Designing a minibinder against a bacterial Xaa-Pro aminopeptidase

The target is a bacterial Xaa-Pro aminopeptidase, an enzyme that removes a peptide's first residue when the second is proline. The sequence used may represent a single domain.

Target sequence: MLMDVGAEYGNYASDMTRCIPVSGRFTGRQRAVYNAVLSVMQDAMKLLRPGVSLHDYHKEVGDLMTAQLLDLKLIDRHDVEKQNPAWPAYKKYFMHGTSHFIGLDVHDVGHWHEPIAPGHVFTVEPGMYIREENLGIRLENDIVITEDGFHDLMAHIPLEADAIESAMNV

The binder has 70 residues and starts as: VKVEVEVEQISPNFLRMRIKDEDGDVVIVRIRSPGPLTRESFKRVRNFIFLIFGINPDDVEERFINFHLQ

Folding the sequences together gives this model.
Amino acid sequence: MLMDVGAEYGNYASDMTRCIPVSGRFTGRQRAVYNAVLSVMQDAMKLLRPGVSLHDYHKEVGDLMTAQLLDLKLIDRHDVEKQNPAWPAYKKYFMHGTSHFIGLDVHDVGHWHEPIAPGHVFTVEPGMYIREENLGIRLENDIVITEDGFHDLMAHIPLEADAIESAMNV
Amino acid sequence: VKVEVEVEQISPNFLRMRIKDEDGDVVIVRIRSPGPLTRESFKRVRNFIFLIFGINPDDVEERFINFHLQ
């Protein structure tokens, strides 16, 4: 079983989410799904770049999630080939947006439909929810977009499965 | 540095921690479990939370509200 831990800072909408094992140790299956979600998260943070539209970004993350679900054998190539483009096969297990603009400045909120720009702050929060296994994972960091990349506001917080286990079993 | 930690049990599966440092800065941490929390699982999640916020347990004043763990 996995616990959800969410942290929220004072007057700023700075959000962090971790899924951590109740027993202090991930099972083999929990670890496999956790690492799949983590892989999507890390790749998604690299895709948020100046000039990229959120529509195209979310579409690319959908492709990343599809690859992980294929690896886990939760969907197969037939599912992908015959999918409805408006509701891709990966949405069976991941049905919400990956990122939301949380803004550095209230003035900039009115322009969030514009291409991604330096100084913008976004959540990166992919998840995988497998009802048939009673298993759900969501990981969330906030990032600040820079001119040539991003700054992970939560880089100091344990994210890797082994680091989570170490933190829980001091 | 003295840190005030208030742990409120909202339900058997849901805890809320309010963490306040000496400067008056506040972090709210919400812990949701699929089953009822135990003293052992609470200790593990508390260790994790103290680690990620750099909190030394020796500097903590804890208060518990409606707190009934097995």

The site combines a strand running from the target's Leu2 to Glu8 with a largely nonpolar patch that includes Ile20, Ile157, Pro158, Ile164, Ala167 and Met168. The binder's third strand pairs with the target's strand, and its first helix covers the patch. All structures and outcomes here are computed, so the effects on binding, however plausible, remain unmeasured predictions. Each variant is built on and compared with the template, the best design up to that point.

The first variant combines R32D and F48Q. The binder's Arg32 makes a backbone hydrogen bond with the target's Asp4, and Phe48 lies against Arg18, Ile20, Pro158, Ile164, Ala167 and Met168. The modelled interface deteriorates sharply, and the template stays. No reliable binding arrangement emerges. A polar amide probably suits the nonpolar patch poorly, although an aspartate near Asp4 could also contribute.

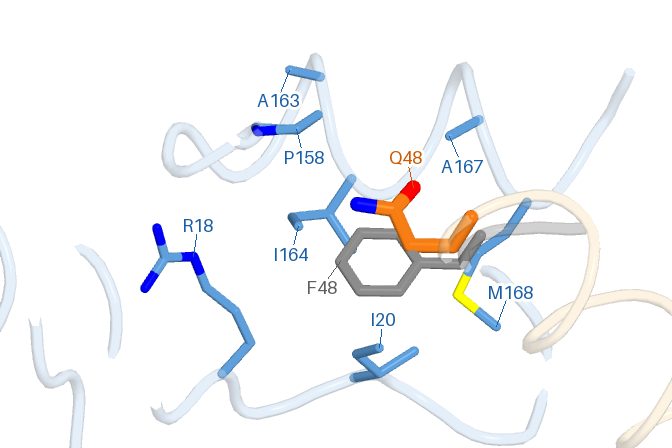
F48Q near Ile20, Pro158 and Ile164, with the old side chain gray, the new one orange and target residues blue. Only one of the repeated predictions is pictured each time, with dashes for its possible hydrogen bonds; the description keeps to bonds found in a majority of the models.

Next come R30N and I52M. The binder's Arg30 has a backbone hydrogen bond to the target's Gly6 and a salt bridge to Glu8, while Ile52 touches Ile157 and Pro158. Predicted binding is essentially unchanged, and neither change is kept. Asn30 retains the backbone bond without the salt bridge, and Met52 meets Met16 and Ile157. The salt bridge may be dispensable, and flexible, nonpolar methionine seems an adequate substitute for isoleucine.

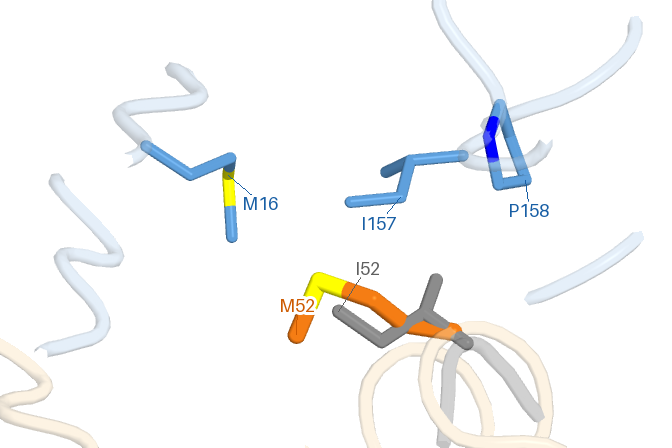
I52M beside the target's Met16, Ile157 and Pro158.

V27S and F48L alter the binder's Val27, which rests on the target's Tyr9, and Phe48 in the nonpolar patch. The pair is predicted to improve binding and becomes the template. Ser27 forms a hydrogen bond to the backbone of Gly10, and Leu48 keeps Ile20, Pro158 and Ile164. The binder's Asn47 also gains a bond to the backbone of Met168. Leucine may let the helix settle better, but its effect cannot be separated from the serine's.

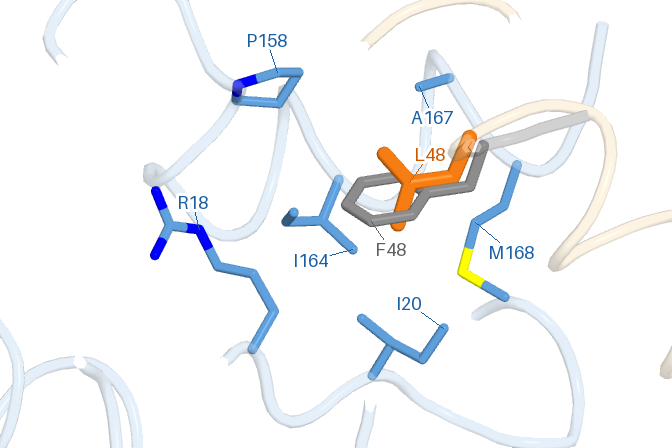
F48L among the target's Ile20, Pro158, Ile164 and Met168.

G35E accompanies R44L. The binder's Gly35 only grazes the target's Met1, whereas Arg44 contacts Ser23 and Met168 and hydrogen-bonds to the Ser23 backbone. The modelled interface improves, and both changes are carried forward. Leu44 gives up that bond but lies against Ser23, Gly24, Met168 and Asn169, while Glu35 remains peripheral. Close nonpolar packing at position 44 is the likelier explanation.

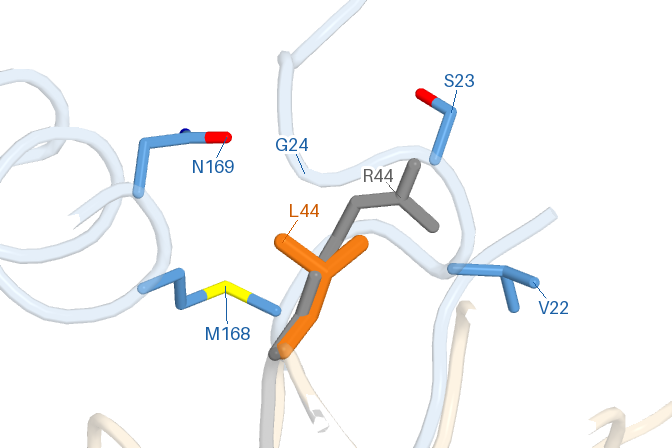
R44L next to the target's Ser23, Gly24, Met168 and Asn169.

V26H and L44A replace the binder's Val26, whose backbone bonds to the target's Gly10, and the newly placed Leu44. Binding is predicted to suffer greatly, so the template stands. His26 loses the backbone bond and just brushes Glu8, and Ala44 reaches only Met168. Alanine is probably too short to cover the Ser23 loop, though the histidine may share responsibility.

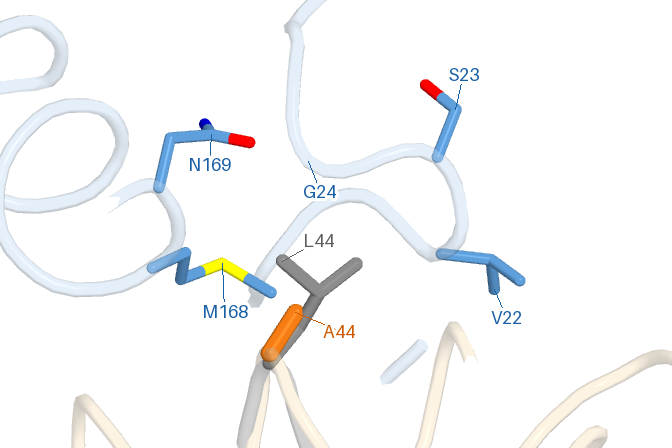
L44A with the target's Ser23, Gly24, Met168 and Asn169.

Another variant brings together S27T, L37E and L48A. The binder's Ser27 bonds to the target's Gly10, Leu37 skims Met3, and Leu48 rests on Ile20 and Pro158. The modelled interface deteriorates severely, and all are discarded. The binder cannot be placed with confidence. Alanine could leave a hollow over the patch, and glutamate puts a charge near nonpolar Met3, but neither effect is isolated.

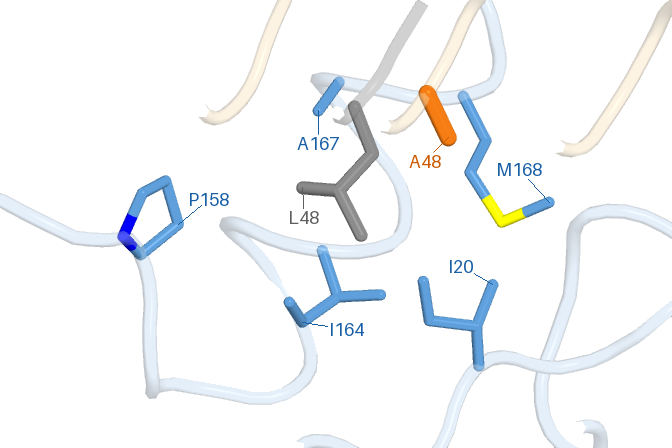
L48A facing the target's Ile20, Pro158 and Ile164.

L37H and S41V change binder residues that lightly touch the target's Met3, with Ser41 also near Val22. They are predicted to impair binding heavily and are not adopted. Val41 now packs against both residues and His37 stays marginal, but the binder's Pro34 loses Val22 and Leu44 loses Ser23 and Gly24. The added contact may come at the cost of displacing its neighbors.

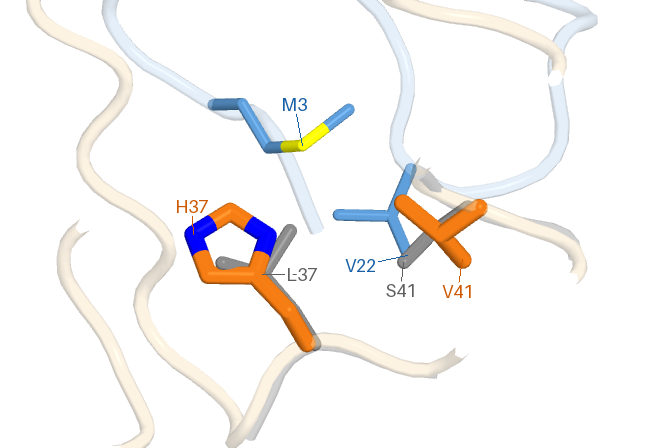
S41V and L37H near the target's Met3 and Val22.

With S33F and I52W, aromatic rings replace the binder's Ser33, which touches the target's Met3, and Ile52, which touches Ile157. The modelled interface is far poorer, leaving the template in place. Phe33 finds no stable partner. Trp52 spreads across Met16, Arg18, Ile20, Ile157 and Pro158, while Leu48 loses Pro158 and Leu44 loses Gly24. Tryptophan may be bulky enough to unseat the helix.

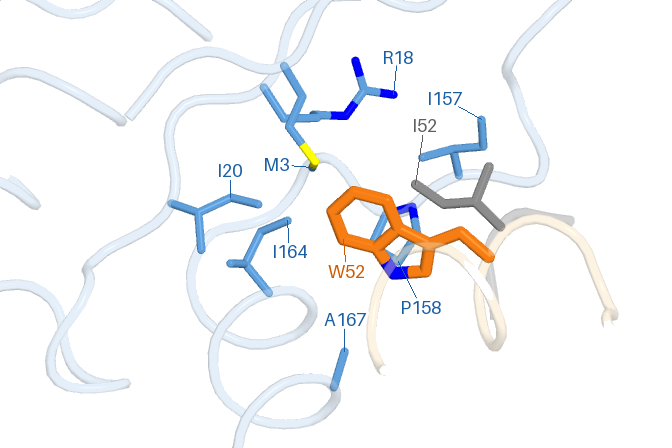
I52W against the target's Arg18, Ile20, Ile157 and Pro158.

I28W is paired with F53M. The binder's Ile28 makes a backbone hydrogen bond with the target's Glu8, and Phe53 lies on Tyr9. Predicted binding falls steeply, and the pair is dropped. Trp28 preserves the backbone bond, but Met53 has no lasting contact with the target. Losing the aromatic pairing with Tyr9 is a plausible cause, alongside the extra bulk on the strand.

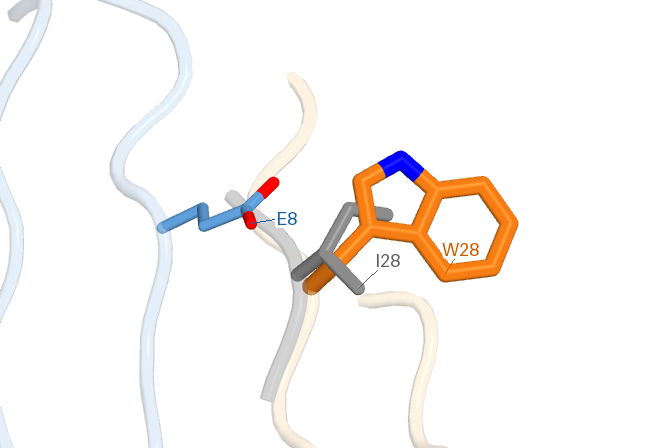
I28W beside the target's Glu8.

L44Q and I52Q put amides where the binder's Leu44 covers the target's Ser23 loop and Met168, and where Ile52 meets Ile157. The modelled interface deteriorates drastically, and the template is retained. No dependable complex is predicted. Glutamine has enough length for either position, so the likelier problem is burying polar groups without hydrogen-bonding partners.

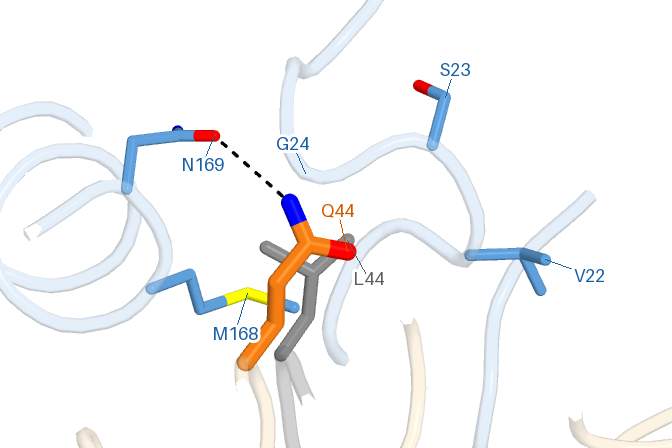
L44Q near the target's Ser23, Gly24 and Met168.

V29T is tried with F53M. The binder's Val29 has only glancing contact with the target's Val5, Gly6 and Ala7, and Phe53 sits on Tyr9. This combination is predicted to impair binding greatly and is set aside. Thr29 touches much as valine does, while Met53 again leaves Tyr9. The repeated loss suggests that the ring matters, although F53M is never tested alone.

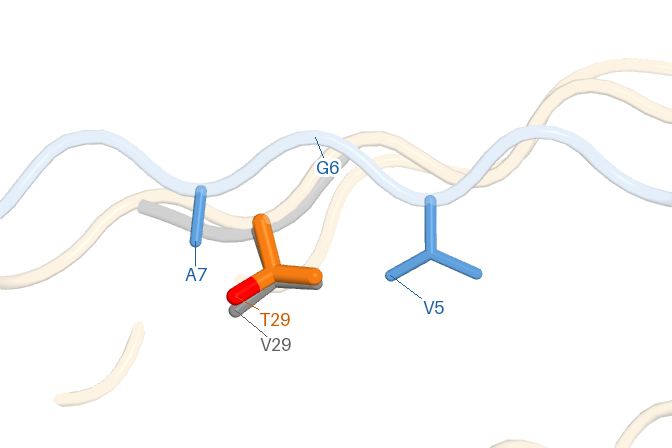
V29T alongside the target's Val5, Gly6 and Ala7.

I28L and P34I affect the binder's Ile28, paired with the target's Glu8, and Pro34, which contacts Met1, Leu2, Met3 and Val22. A large deterioration in the modelled interface follows, so the template holds. The binder shifts: Leu28 pairs with Gly6, Arg30 pairs with Asp4, and Ile34 moves to Asn134. The strand has slipped by two residues, perhaps because rigid proline or strand-favoring isoleucine helps set its register.

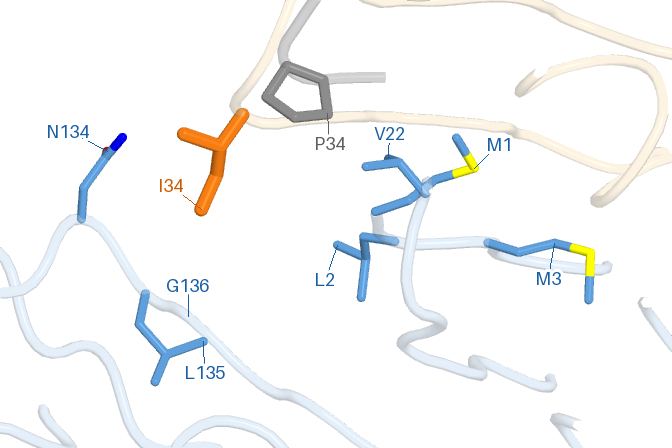
P34I with the target's Met1, Leu2, Met3, Val22 and Asn134.

In I28E with L44F, the binder's Ile28 opposite the target's Glu8 becomes acidic, and Leu44 over the Ser23 loop becomes aromatic. The changes are predicted to impair binding and are not kept. Phe44 touches the same residues as leucine. Glu28 retains its backbone bond but brings a negative charge close to Glu8, making repulsion the more apparent explanation.

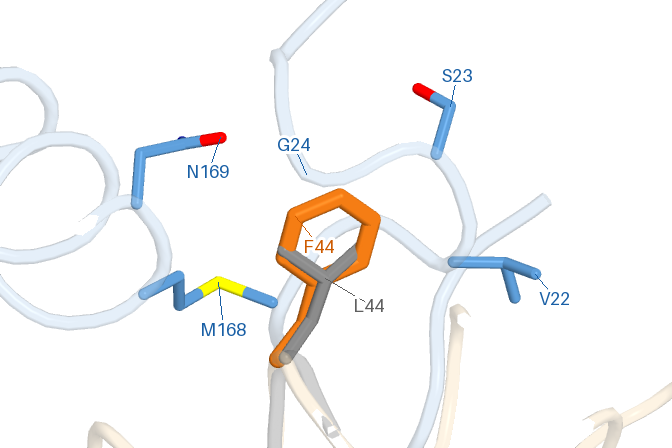
L44F against the target's Ser23, Gly24, Met168 and Asn169.

K43R, V45A and L51A all fall in the binder's helix. Lys43 has no consistent target contact, Val45 touches the target's Ile20, and Leu51 touches Pro158 and Ala167. The modelled interface improves, making this the new template. Arg43 brushes Val170, Ala45 meets Met3, and Ala51 only grazes Ala167. Meanwhile, Leu48 regains Ile164 and Ile49 packs against Val5. Smaller flanking residues may let the helix sit closer, though no single change can be credited.

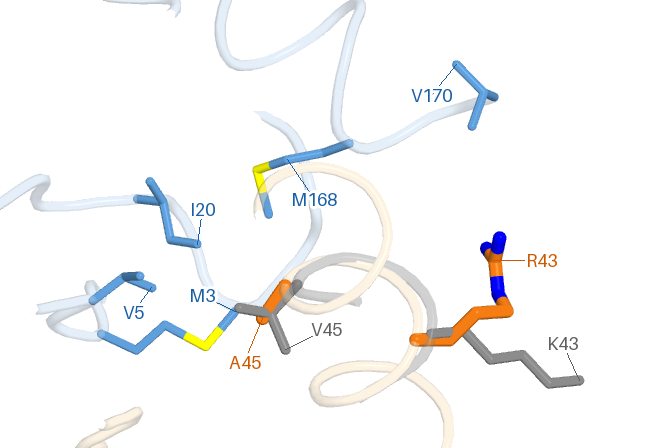
V45A and K43R with the target's Met3, Val5, Ile20 and Val170.

V26Y and I31S replace the binder's Val26, bonded to the target's Gly10, and Ile31, which lightly touches Met3, Asp4 and Val5. Predicted binding weakens, and the template remains. Tyr26 keeps the backbone bond, Ser31 no longer reaches Met3, and Leu44 loses Gly24. These small differences do not clearly explain the result.

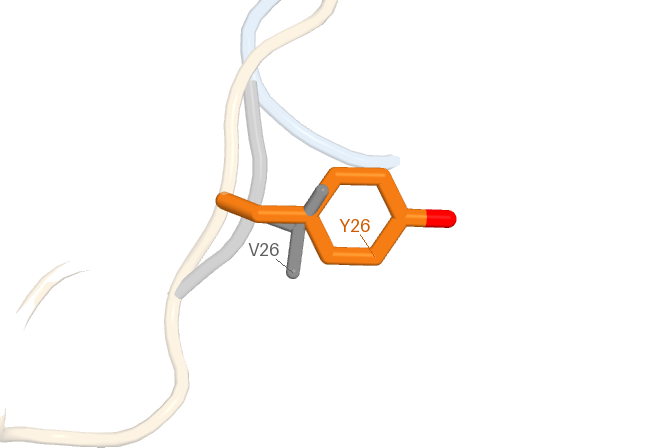
V26Y, with no target residue close enough to be drawn.

V26R and R30G revisit the binder's Val26, paired with the target's Gly10, and Arg30, with its bond to Gly6 and salt bridge to Glu8. The modelled interface is about as good as before, and the template is unchanged. Arg26 only skims Gly10, while Gly30 keeps the backbone bond to Gly6. As with asparagine, position 30 appears to contribute mainly through its backbone.

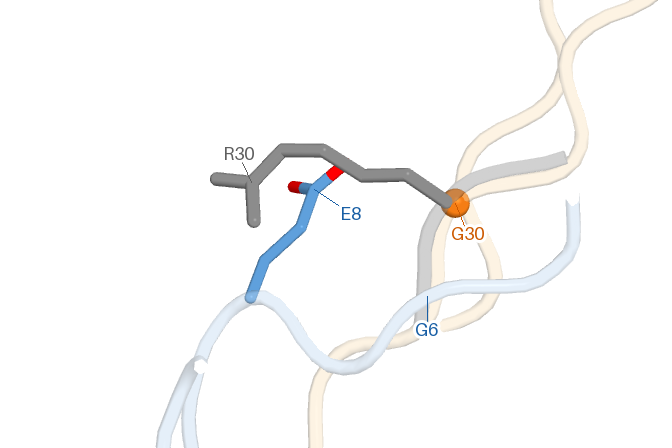
R30G beside the target's Gly6 and Glu8.

D25Y, S33L and L48N are made together. The binder's Asp25 hydrogen-bonds to the target's Asn11, Ser33 brushes Met3 and Val22, and Leu48 contacts Ile20, Pro158 and Ile164. They are predicted to impair binding severely and are rejected. No credible placement is found. Asparagine is close to leucine in size but polar, which probably suits the patch poorly, though the other changes may add to the loss.

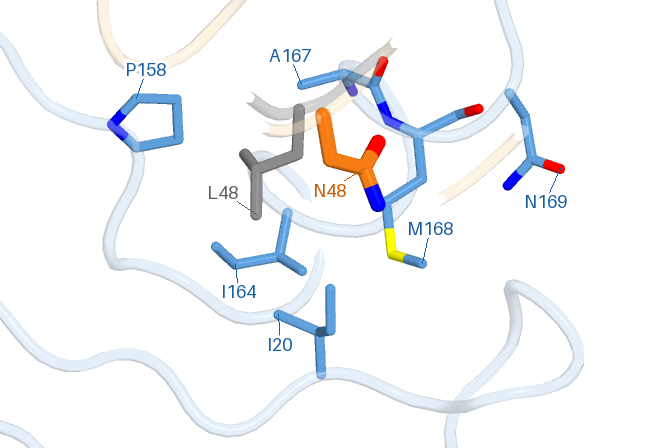
L48N, laid onto the template's pose, near the target's Ile20, Pro158 and Ile164.

The best design overall carries V27S, G35E, K43R, R44L, V45A, L48L's leucine from F48L, and L51A. Its interface is modelled with confidence, and its predicted binding is far better than the starting design's.

Final sequence: VKVEVEVEQISPNFLRMRIKDEDGDVSIVRIRSPEPLTRESFRLARNLIFAIFGINPDDVEERFINFHLQ

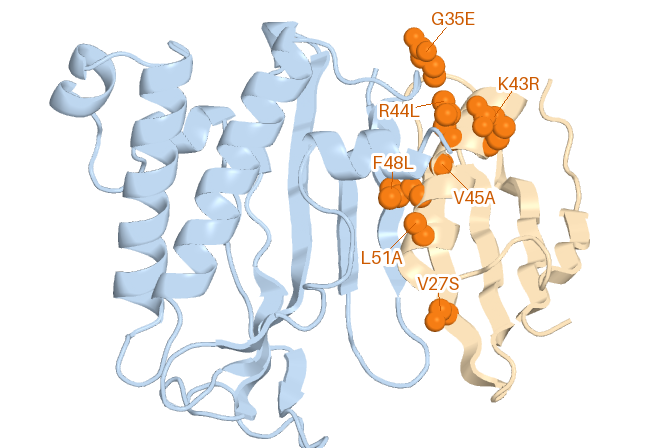
The final complex, with the target pale blue, the binder pale orange and side chains that differ from the start as orange spheres.

The predictions favor a binder whose strand stays in register, with positions 26, 28, 30 and 32 pairing with the target's Gly10, Glu8, Gly6 and Asp4. The side chain at 30 can vary, whereas every variant replacing Ile28 or Pro34 fares worse. On the helix, they favor leucine at 44 over the Ser23 loop and Met168, leucine at 48 on Ile20, Pro158 and Ile164, isoleucine or methionine at 52 by Met16 and Ile157, and an aromatic ring at 53 against Tyr9. Asn47 supplies a hydrogen bond to the Met168 backbone, and alanine appears to suffice at 45 and 51.

The same predictions argue against alanine or a polar amide at 44 and 48, glutamine or tryptophan at 52, and a negative charge at 28 beside the target's Glu8. Because changes were always tested in combination, these preferences are inferences, best supported where several variants agree.